Researcher: The target is small ribosomal subunit protein bS20 from Myxococcia: MANHKSALKRIRQSARRQKHNQHIRSGMRSDIKRFRQSLEAGDSSAASEHFATAERAIRRASSKGLIPKRRADRSVGRLAKSLNALGAAGS

The starting minibinder is: DDKELSLFKTPEGRKLFLGIQKLMKAVVKLYAKADDADDDKLFDEAVKLYAEASRLAARLKKASPSGYAAIEKRLDRLLKEAEKAFDKFIKKH

Folding the sequences together gives this model.
Amino acid sequence: MANHKSALKRIRQSARRQKHNQHIRSGMRSDIKRFRQSLEAGDSSAASEHFATAERAIRRASSKGLIPKRRADRSVGRLAKSLNALGAAGS
Amino acid sequence: DDKELSLFKTPEGRKLFLGIQKLMKAVVKLYAKADDADDDKLFDEAVKLYAEASRLAARLKKASPSGYAAIEKRLDRLLKEAEKAFDKFIKKH
């Protein structure tokens, strides 16, 4: 009985962390989607802008332990490859 | 709705531009699927097709109508390559 208050506090803290983490993941996926939509349109200016936002979101998720660093590096690398494919065609 | 479409005075130029845009949209869908499946080989293939489609669009914008036949042949080839890449994805995943 003596640990009930401490356990309830930990449960509440865990629930808040999980909700915050889901918000970060959802924002990251939305930013990646916007980047891909700019590629569908062939819009170099929008693609560069949305790449920067998507990279920041991926890096933030990684720094919080939501995705492994190696996975974050691969994801950013793939976004960069697709951005370069548009930019190379324009240059 | 597409401002670039108004650059083309003939139905032939407009049809080619719309075909290239359709190819670009399809290839973006392919590499998104390849990325989600963690398939580097198909992802890189899709990115290559995207680059070729984007270059073809730029070429079309600068071309005279006498160049449209060559652009159409290239577009047809890229569409077939994209179909093959989608078939690879479906078979593997």

Modeller: Every structure and binding outcome here is a computed prediction, not a measurement.

Researcher: Can a mutant with K25H and K29V out-bind the starting design?

Modeller: No, it is predicted to fall far short. In the binder's first helix, Lys25 rests against target Glu40 and Lys29 just grazes it. The mutant has no reliable placement, perhaps because two positive charges disappear from beside that acid.

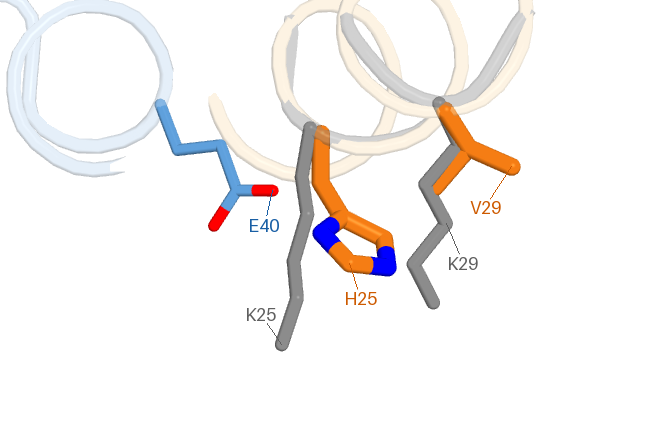
K25H and K29V near target Glu40, overlaid on the starting pose, with old side chains gray, new ones orange and target residues blue. Here and below, any dashes link polar atoms that lie close in one sampled model; the description keeps to bonds found in a majority of the models.

Researcher: Do A32K and A51L increase binding, decrease it or leave it unchanged?

Modeller: They greatly decrease predicted binding. Binder Ala32 touches target Arg36, and Ala51, in the second helix, touches target Ala85. No clear complex emerges. Lysine may be repelled by the arginine, or leucine may fit less neatly than alanine.

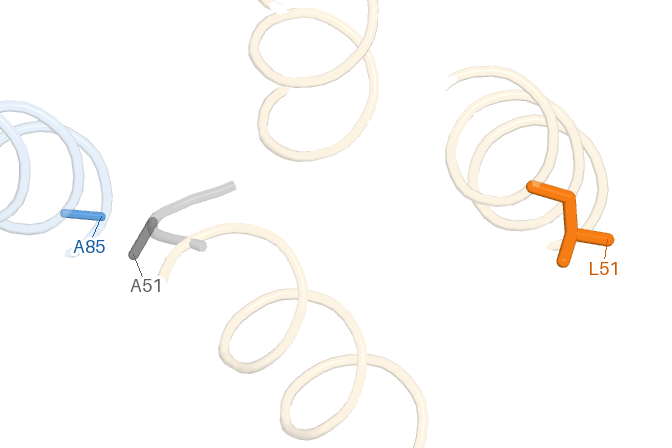
A51L beside target Ala85, overlaid on the starting pose.

Researcher: How do A51D and R55Q change affinity?

Modeller: They probably lower it sharply. Binder Ala51 and Arg55 lie against target Ala85 and Ala89, whose methyl groups offer an aspartate no charged partner. That is only an inference, since the mutant's placement is uncertain.

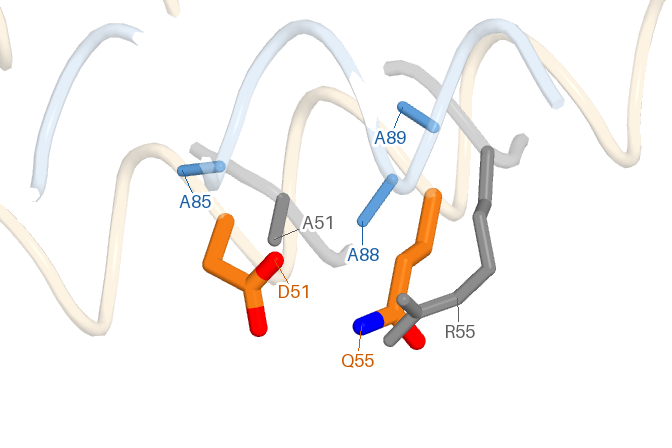
A51D and R55Q with target Ala85, Ala88 and Ala89.

Researcher: Is the mutant with V28I and F43M going to bind worse?

Modeller: Yes, far worse in the prediction. Binder Val28 nestles among target Arg36, Leu39 and Glu40, while Phe43 lies along target Arg78 and Lys81. Both substitutions stay hydrophobic, yet the docking becomes doubtful, so shape may matter too.

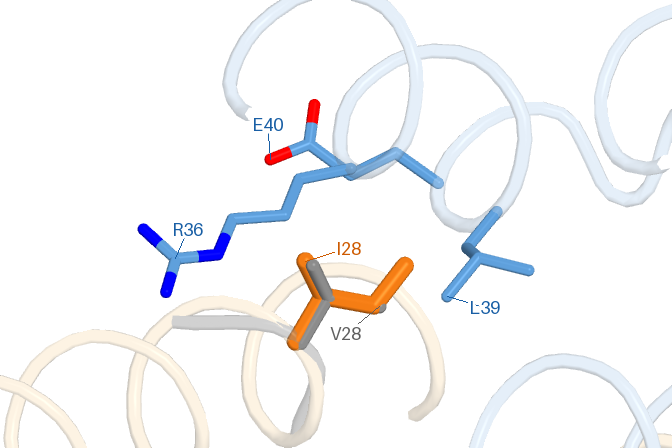
V28I among target Arg36, Leu39 and Glu40, overlaid on the starting pose.

Researcher: Is K25I with D40Y a gain, a loss or neutral?

Modeller: A large predicted loss, with no dependable pose. Binder Asp40 forms salt bridges with target Arg74 and Arg78, which neutral tyrosine cannot reproduce. Isoleucine also removes the binder's positive charge beside target Glu40, so either could be responsible.

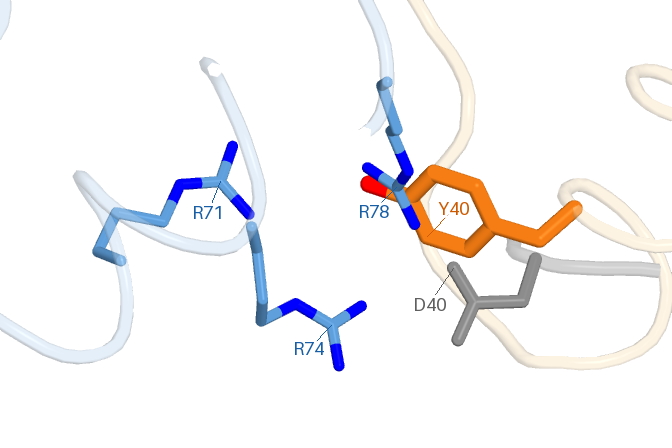
D40Y near target Arg71, Arg74 and Arg78, overlaid on the starting pose.

Researcher: Can D35Y with D40E out-bind the current lead, still the starting design?

Modeller: No, it is expected to trail badly, and its position is unresolved. Binder Asp35 bridges target Arg36 and Arg78 and makes a backbone hydrogen bond with the latter. Tyrosine removes that bridging charge, while glutamate keeps the charge at binder position 40 but lengthens its reach.

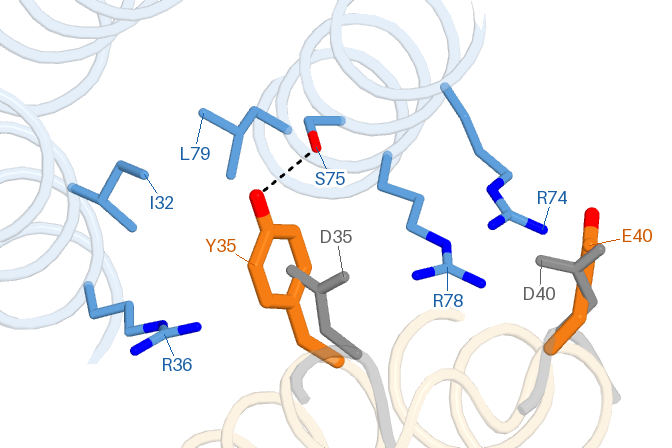
D35Y and D40E with target residues including Arg36, Arg74 and Arg78.

Researcher: How would you classify the effect of V28T and R55F?

Modeller: Predicted binding is greatly decreased. Threonine puts a hydroxyl where binder Val28 meets target Leu39, and phenylalanine swaps the flexible Arg55 for a rigid ring by target Ala89. Without a trustworthy complex, I cannot tell which matters.

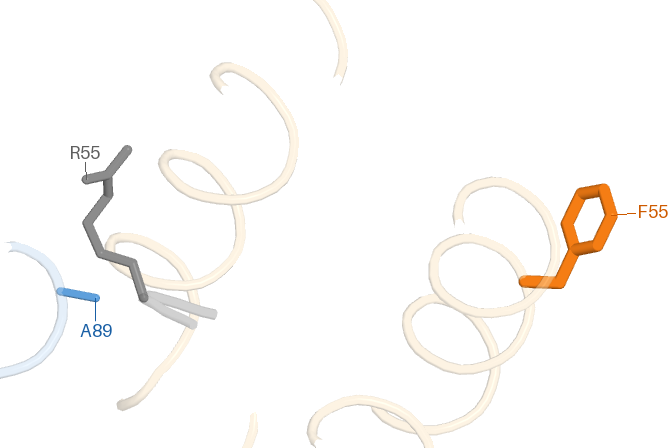
R55F beside target Ala89, overlaid on the starting pose.

Researcher: What do D38R and F43A do to affinity?

Modeller: They probably cut it severely, and no convincing pose remains. Asp38, in the loop between the binder's first two helices, pairs with target Arg74 and Arg78, so arginine there plausibly turns attraction into repulsion. Alanine also removes the binder ring lying against target Arg78 and Lys81.

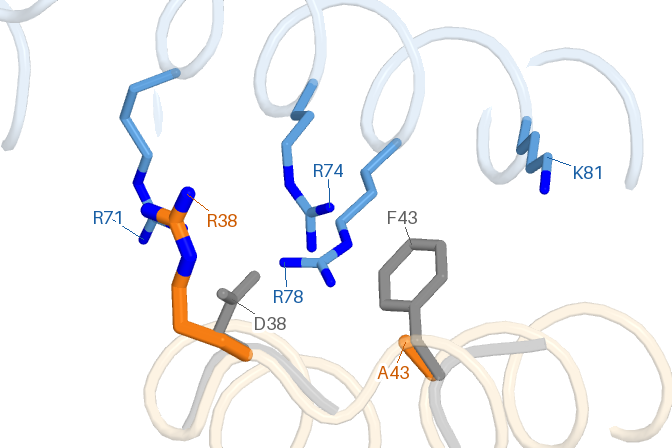
D38R and F43A near target Arg71, Arg74, Arg78 and Lys81, overlaid on the starting pose.

Researcher: Will D40Y with R55D bind worse?

Modeller: Yes, much worse as modelled, with the docking unsettled. The binder again gives up the acid that pairs with target Arg74 and Arg78, and a short aspartate replaces its long side chain against target Ala89.

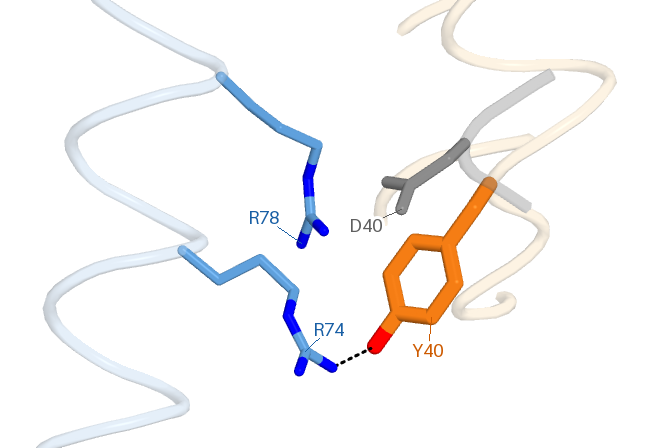
D40Y with target Arg74 and Arg78.

Researcher: Gain, loss or neutral for D40E with A51F?

Modeller: A heavy computed loss, lacking a credible pose. Glutamate may misplace the charge that binder Asp40 offers target Arg74 and Arg78, or phenylalanine may disturb the close contact between binder Ala51 and target Ala85.

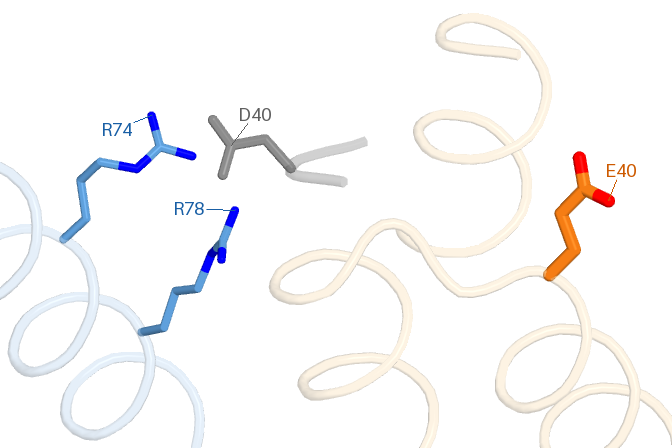
D40E near target Arg74 and Arg78, overlaid on the starting pose.

Researcher: Can D38F with A51S beat the current lead?

Modeller: No, it is predicted to lag far behind, with no secure placement. Phenylalanine cannot make binder Asp38's salt bridges to target Arg74 and Arg78. Serine is small but adds polarity against target Ala85.

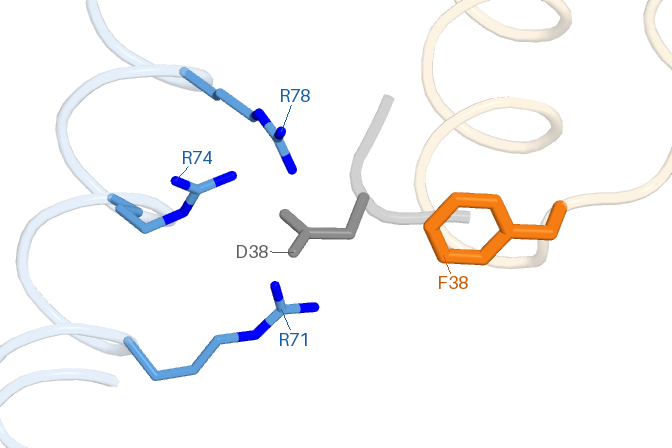
D38F near target Arg71, Arg74 and Arg78, overlaid on the starting pose.

Researcher: Is binding increased, decreased or unchanged with M24E and D39Y?

Modeller: Greatly decreased, by prediction. Binder Met24 only brushes target Leu39 and Gly42, and binder Asp39 only brushes target Arg78, so these contacts hardly explain why the pose becomes uncertain. Charge might, since an acid arrives near target Glu40 and another leaves the arginines.

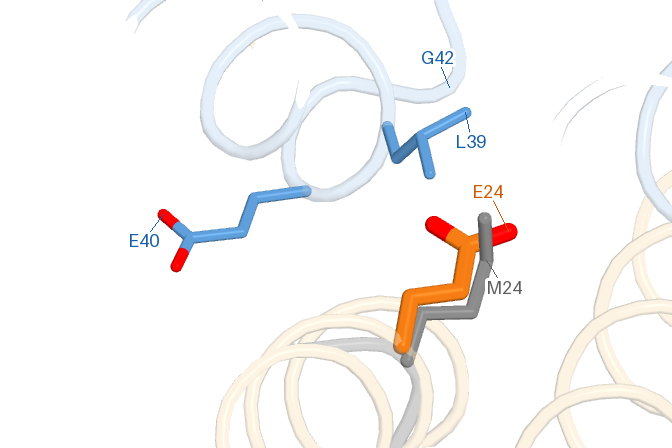
M24E near target Leu39, Glu40 and Gly42, overlaid on the starting pose.

Researcher: How do V28M and E81K change affinity?

Modeller: They probably raise it greatly, and this mutant becomes the current lead. Binder Met28 touches only target Glu40, where valine also reached Arg36 and Leu39. Binder position 81, in the third helix, has no lasting target contact before or after.

Elsewhere, binder Tyr31 gains a hydrogen bond to target Ser82, and binder Asp38 gains contact with target Arg71 and a backbone hydrogen bond with Arg74. Binder Lys25 leaves target Glu40, and binder Tyr50 leaves target Leu39. These trades do not clearly explain the improvement, and neither substitution can take the credit alone.

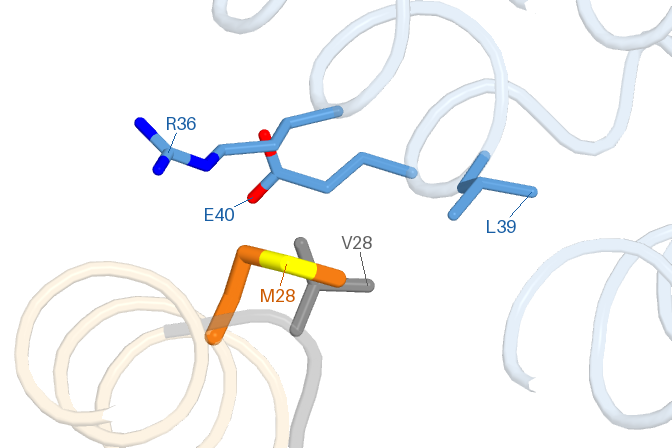
V28M with target Arg36, Leu39 and Glu40.

Researcher: Starting from that lead, will M24R with F43W bind worse?

Modeller: Yes, it is expected to be far worse. Binder Arg24 grazes target Glu40, where methionine had no steady contact. Binder Trp43 keeps phenylalanine's contacts with target Arg78 and Ser82 and adds Lys81, but binder Asp40 no longer nestles against target Arg78. The larger ring may disturb the neighbouring charge pairs.

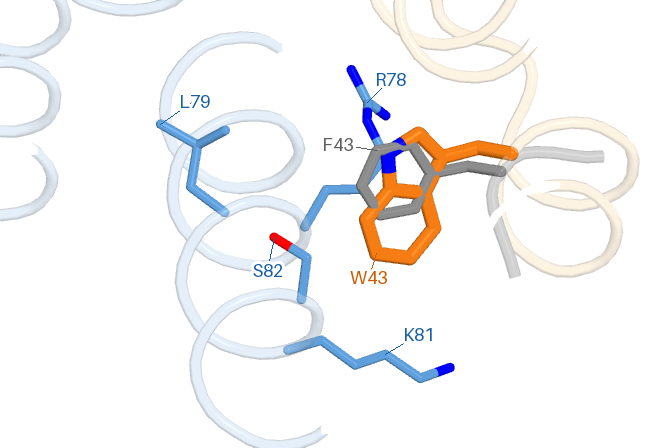
F43W with target Arg78, Leu79, Lys81 and Ser82.

Researcher: How would you label M28V with F43W?

Modeller: A large predicted loss. Binder Val28 recovers target Arg36 and Leu39, Lys25 returns to target Glu40, and Tyr50 regains its hydrogen bond to the backbone of target Leu39. Binder Trp43 trades target Ser82 for Lys81, which binder Val47 now touches too.

However, binder Asp35 loses its backbone hydrogen bond with target Arg78, Asp36 its salt bridge to target Arg36, and Asp38 its contact with target Arg71. Both tryptophan mutants loosen the binder's acidic stretch, which makes that ring the suspect.

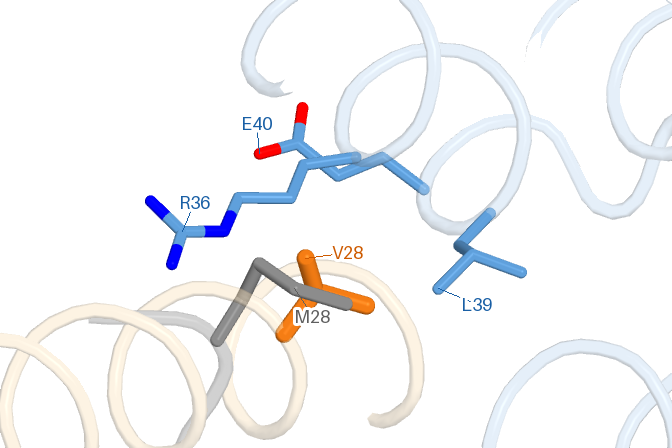
M28V with target Arg36, Leu39 and Glu40.

Researcher: Can D40E with D44M out-bind the current lead?

Modeller: No, it falls far short in the prediction. Binder Glu40 touches target Arg74 and Arg78 but keeps a salt bridge only to Arg78. Binder Met44 still meets target Lys81, without aspartate's salt bridge. Binder Asp38, Phe43 and Val47 also lose interactions with target Arg74, Ser82 and Leu86, respectively. Mere contact seems a poor replacement for charge pairing here.

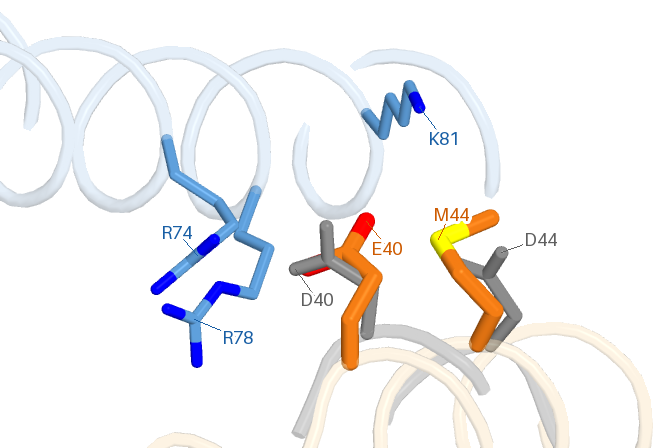
D40E and D44M with target Arg74, Arg78 and Lys81.

Researcher: How do you classify M28Q with Y50H?

Modeller: Computed binding is sharply decreased. Binder Gln28 keeps the contact with target Glu40, and His50 keeps target Leu86 while adding Leu39. But binder Tyr31 loses target Arg36 and its hydrogen bond to Ser82, and binder Asp40 sits less closely against target Arg78. More polar side chains may suit the area around these leucines poorly.

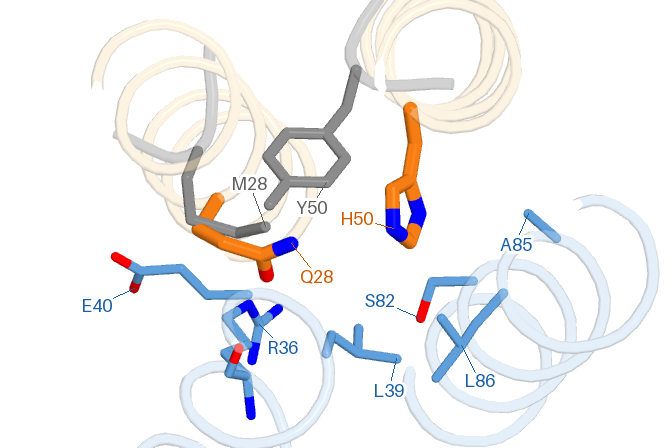
M28Q and Y50H with target residues including Leu39, Glu40 and Leu86.

Researcher: What happens to affinity with D40Q and Y50V?

Modeller: It probably drops steeply, and the complex is no longer well defined. Glutamine lacks the charge binder Asp40 presents to target Arg74 and Arg78, while valine may be too short to replace binder Tyr50 against target Leu86.

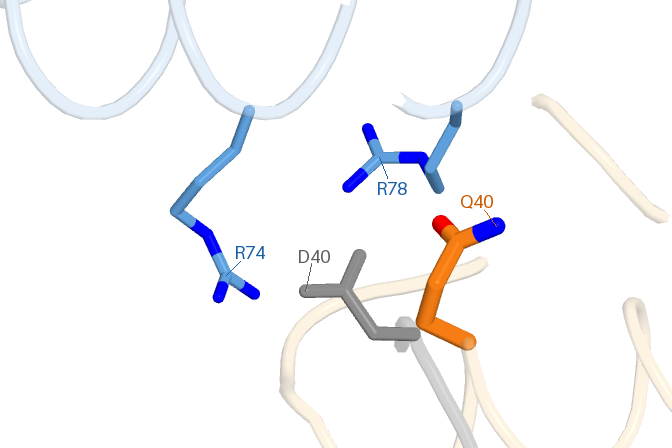
D40Q near target Arg74 and Arg78, overlaid on the current lead's pose.

Researcher: Is the mutant with M24R and M28V going to bind worse?

Modeller: No, it is predicted to bind better, and it becomes the current lead. The pose shifts. Binder Arg24 lies against target Glu40 and Gly42, where methionine had no steady partner, and Val28 again reaches target Arg36 and Leu39 as well as Glu40. Binder Gln21 gains a hydrogen bond to the backbone of target Ala41, and Lys25 rejoins target Glu40. Binder Asp35 trades a backbone hydrogen bond with target Arg78 for close contact, while Tyr31 loses target Arg36 and its hydrogen bond to Ser82.

Arginine plausibly suits this acidic corner of the target, though the two substitutions share the result. Each fares badly alongside F43W, which strengthens the case against tryptophan.

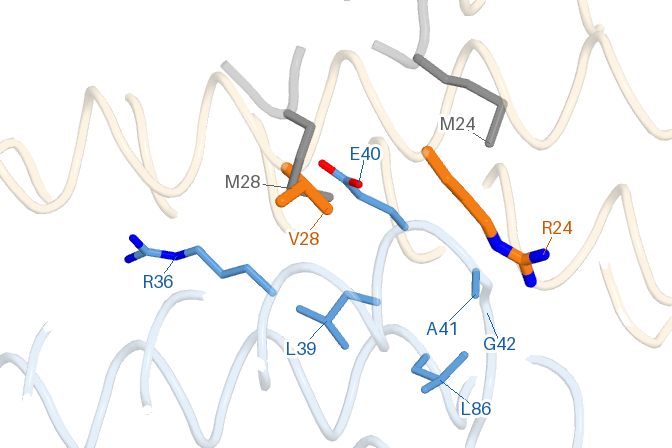
M24R and M28V with target residues including Arg36, Leu39, Glu40 and Gly42.

Researcher: Which design is best overall?

Modeller: That last mutant, which has a confidently modelled interface and is predicted to bind far better than the start. With Val28 restored, it carries just M24R and E81K: DDKELSLFKTPEGRKLFLGIQKLRKAVVKLYAKADDADDDKLFDEAVKLYAEASRLAARLKKASPSGYAAIEKRLDRLLKKAEKAFDKFIKKH

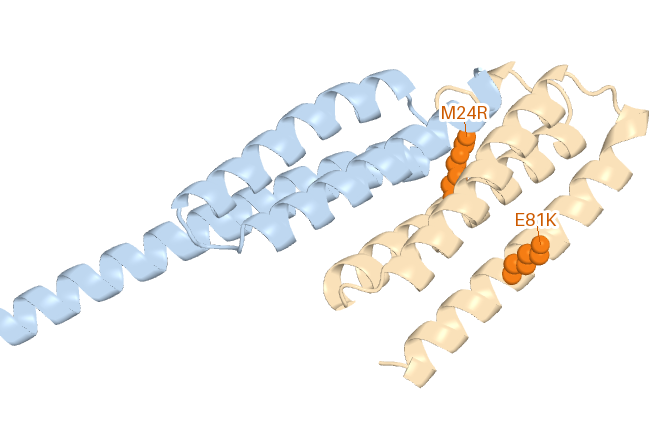
The final complex, with the target pale blue, the binder pale orange and side chains that differ from the start as orange spheres.

Researcher: What does this target want from a binder?

Modeller: The predictions favor acids facing its basic patch. Binder Asp35 pairs with target Arg36 and Arg78, Asp38 and Asp40 with target Arg74 and Arg78, and Asp44 with target Lys81. At the target's acidic corner they favor positive side chains, with binder Arg24 and Lys25 beside target Glu40 and binder Lys3 pairing with target Asp43.

Between these regions, they favor well-fitted hydrophobic and aromatic groups: binder Val28, Tyr31 and Tyr50 around target Leu39, Tyr50 also against target Leu86, and Phe43 along target Arg78. Small alanines at binder positions 32 and 51 sit against target Arg36 and Ala85. Methionine also works at binder position 28, and the binder's Lys81 is carried along without a demonstrated role.

The predictions argue against removing the interface aspartates, lengthening binder Asp40 to glutamate, enlarging Phe43 to tryptophan, or replacing Tyr50 or Ala51. Every mutant pairs two substitutions, so these preferences for individual positions remain inferences.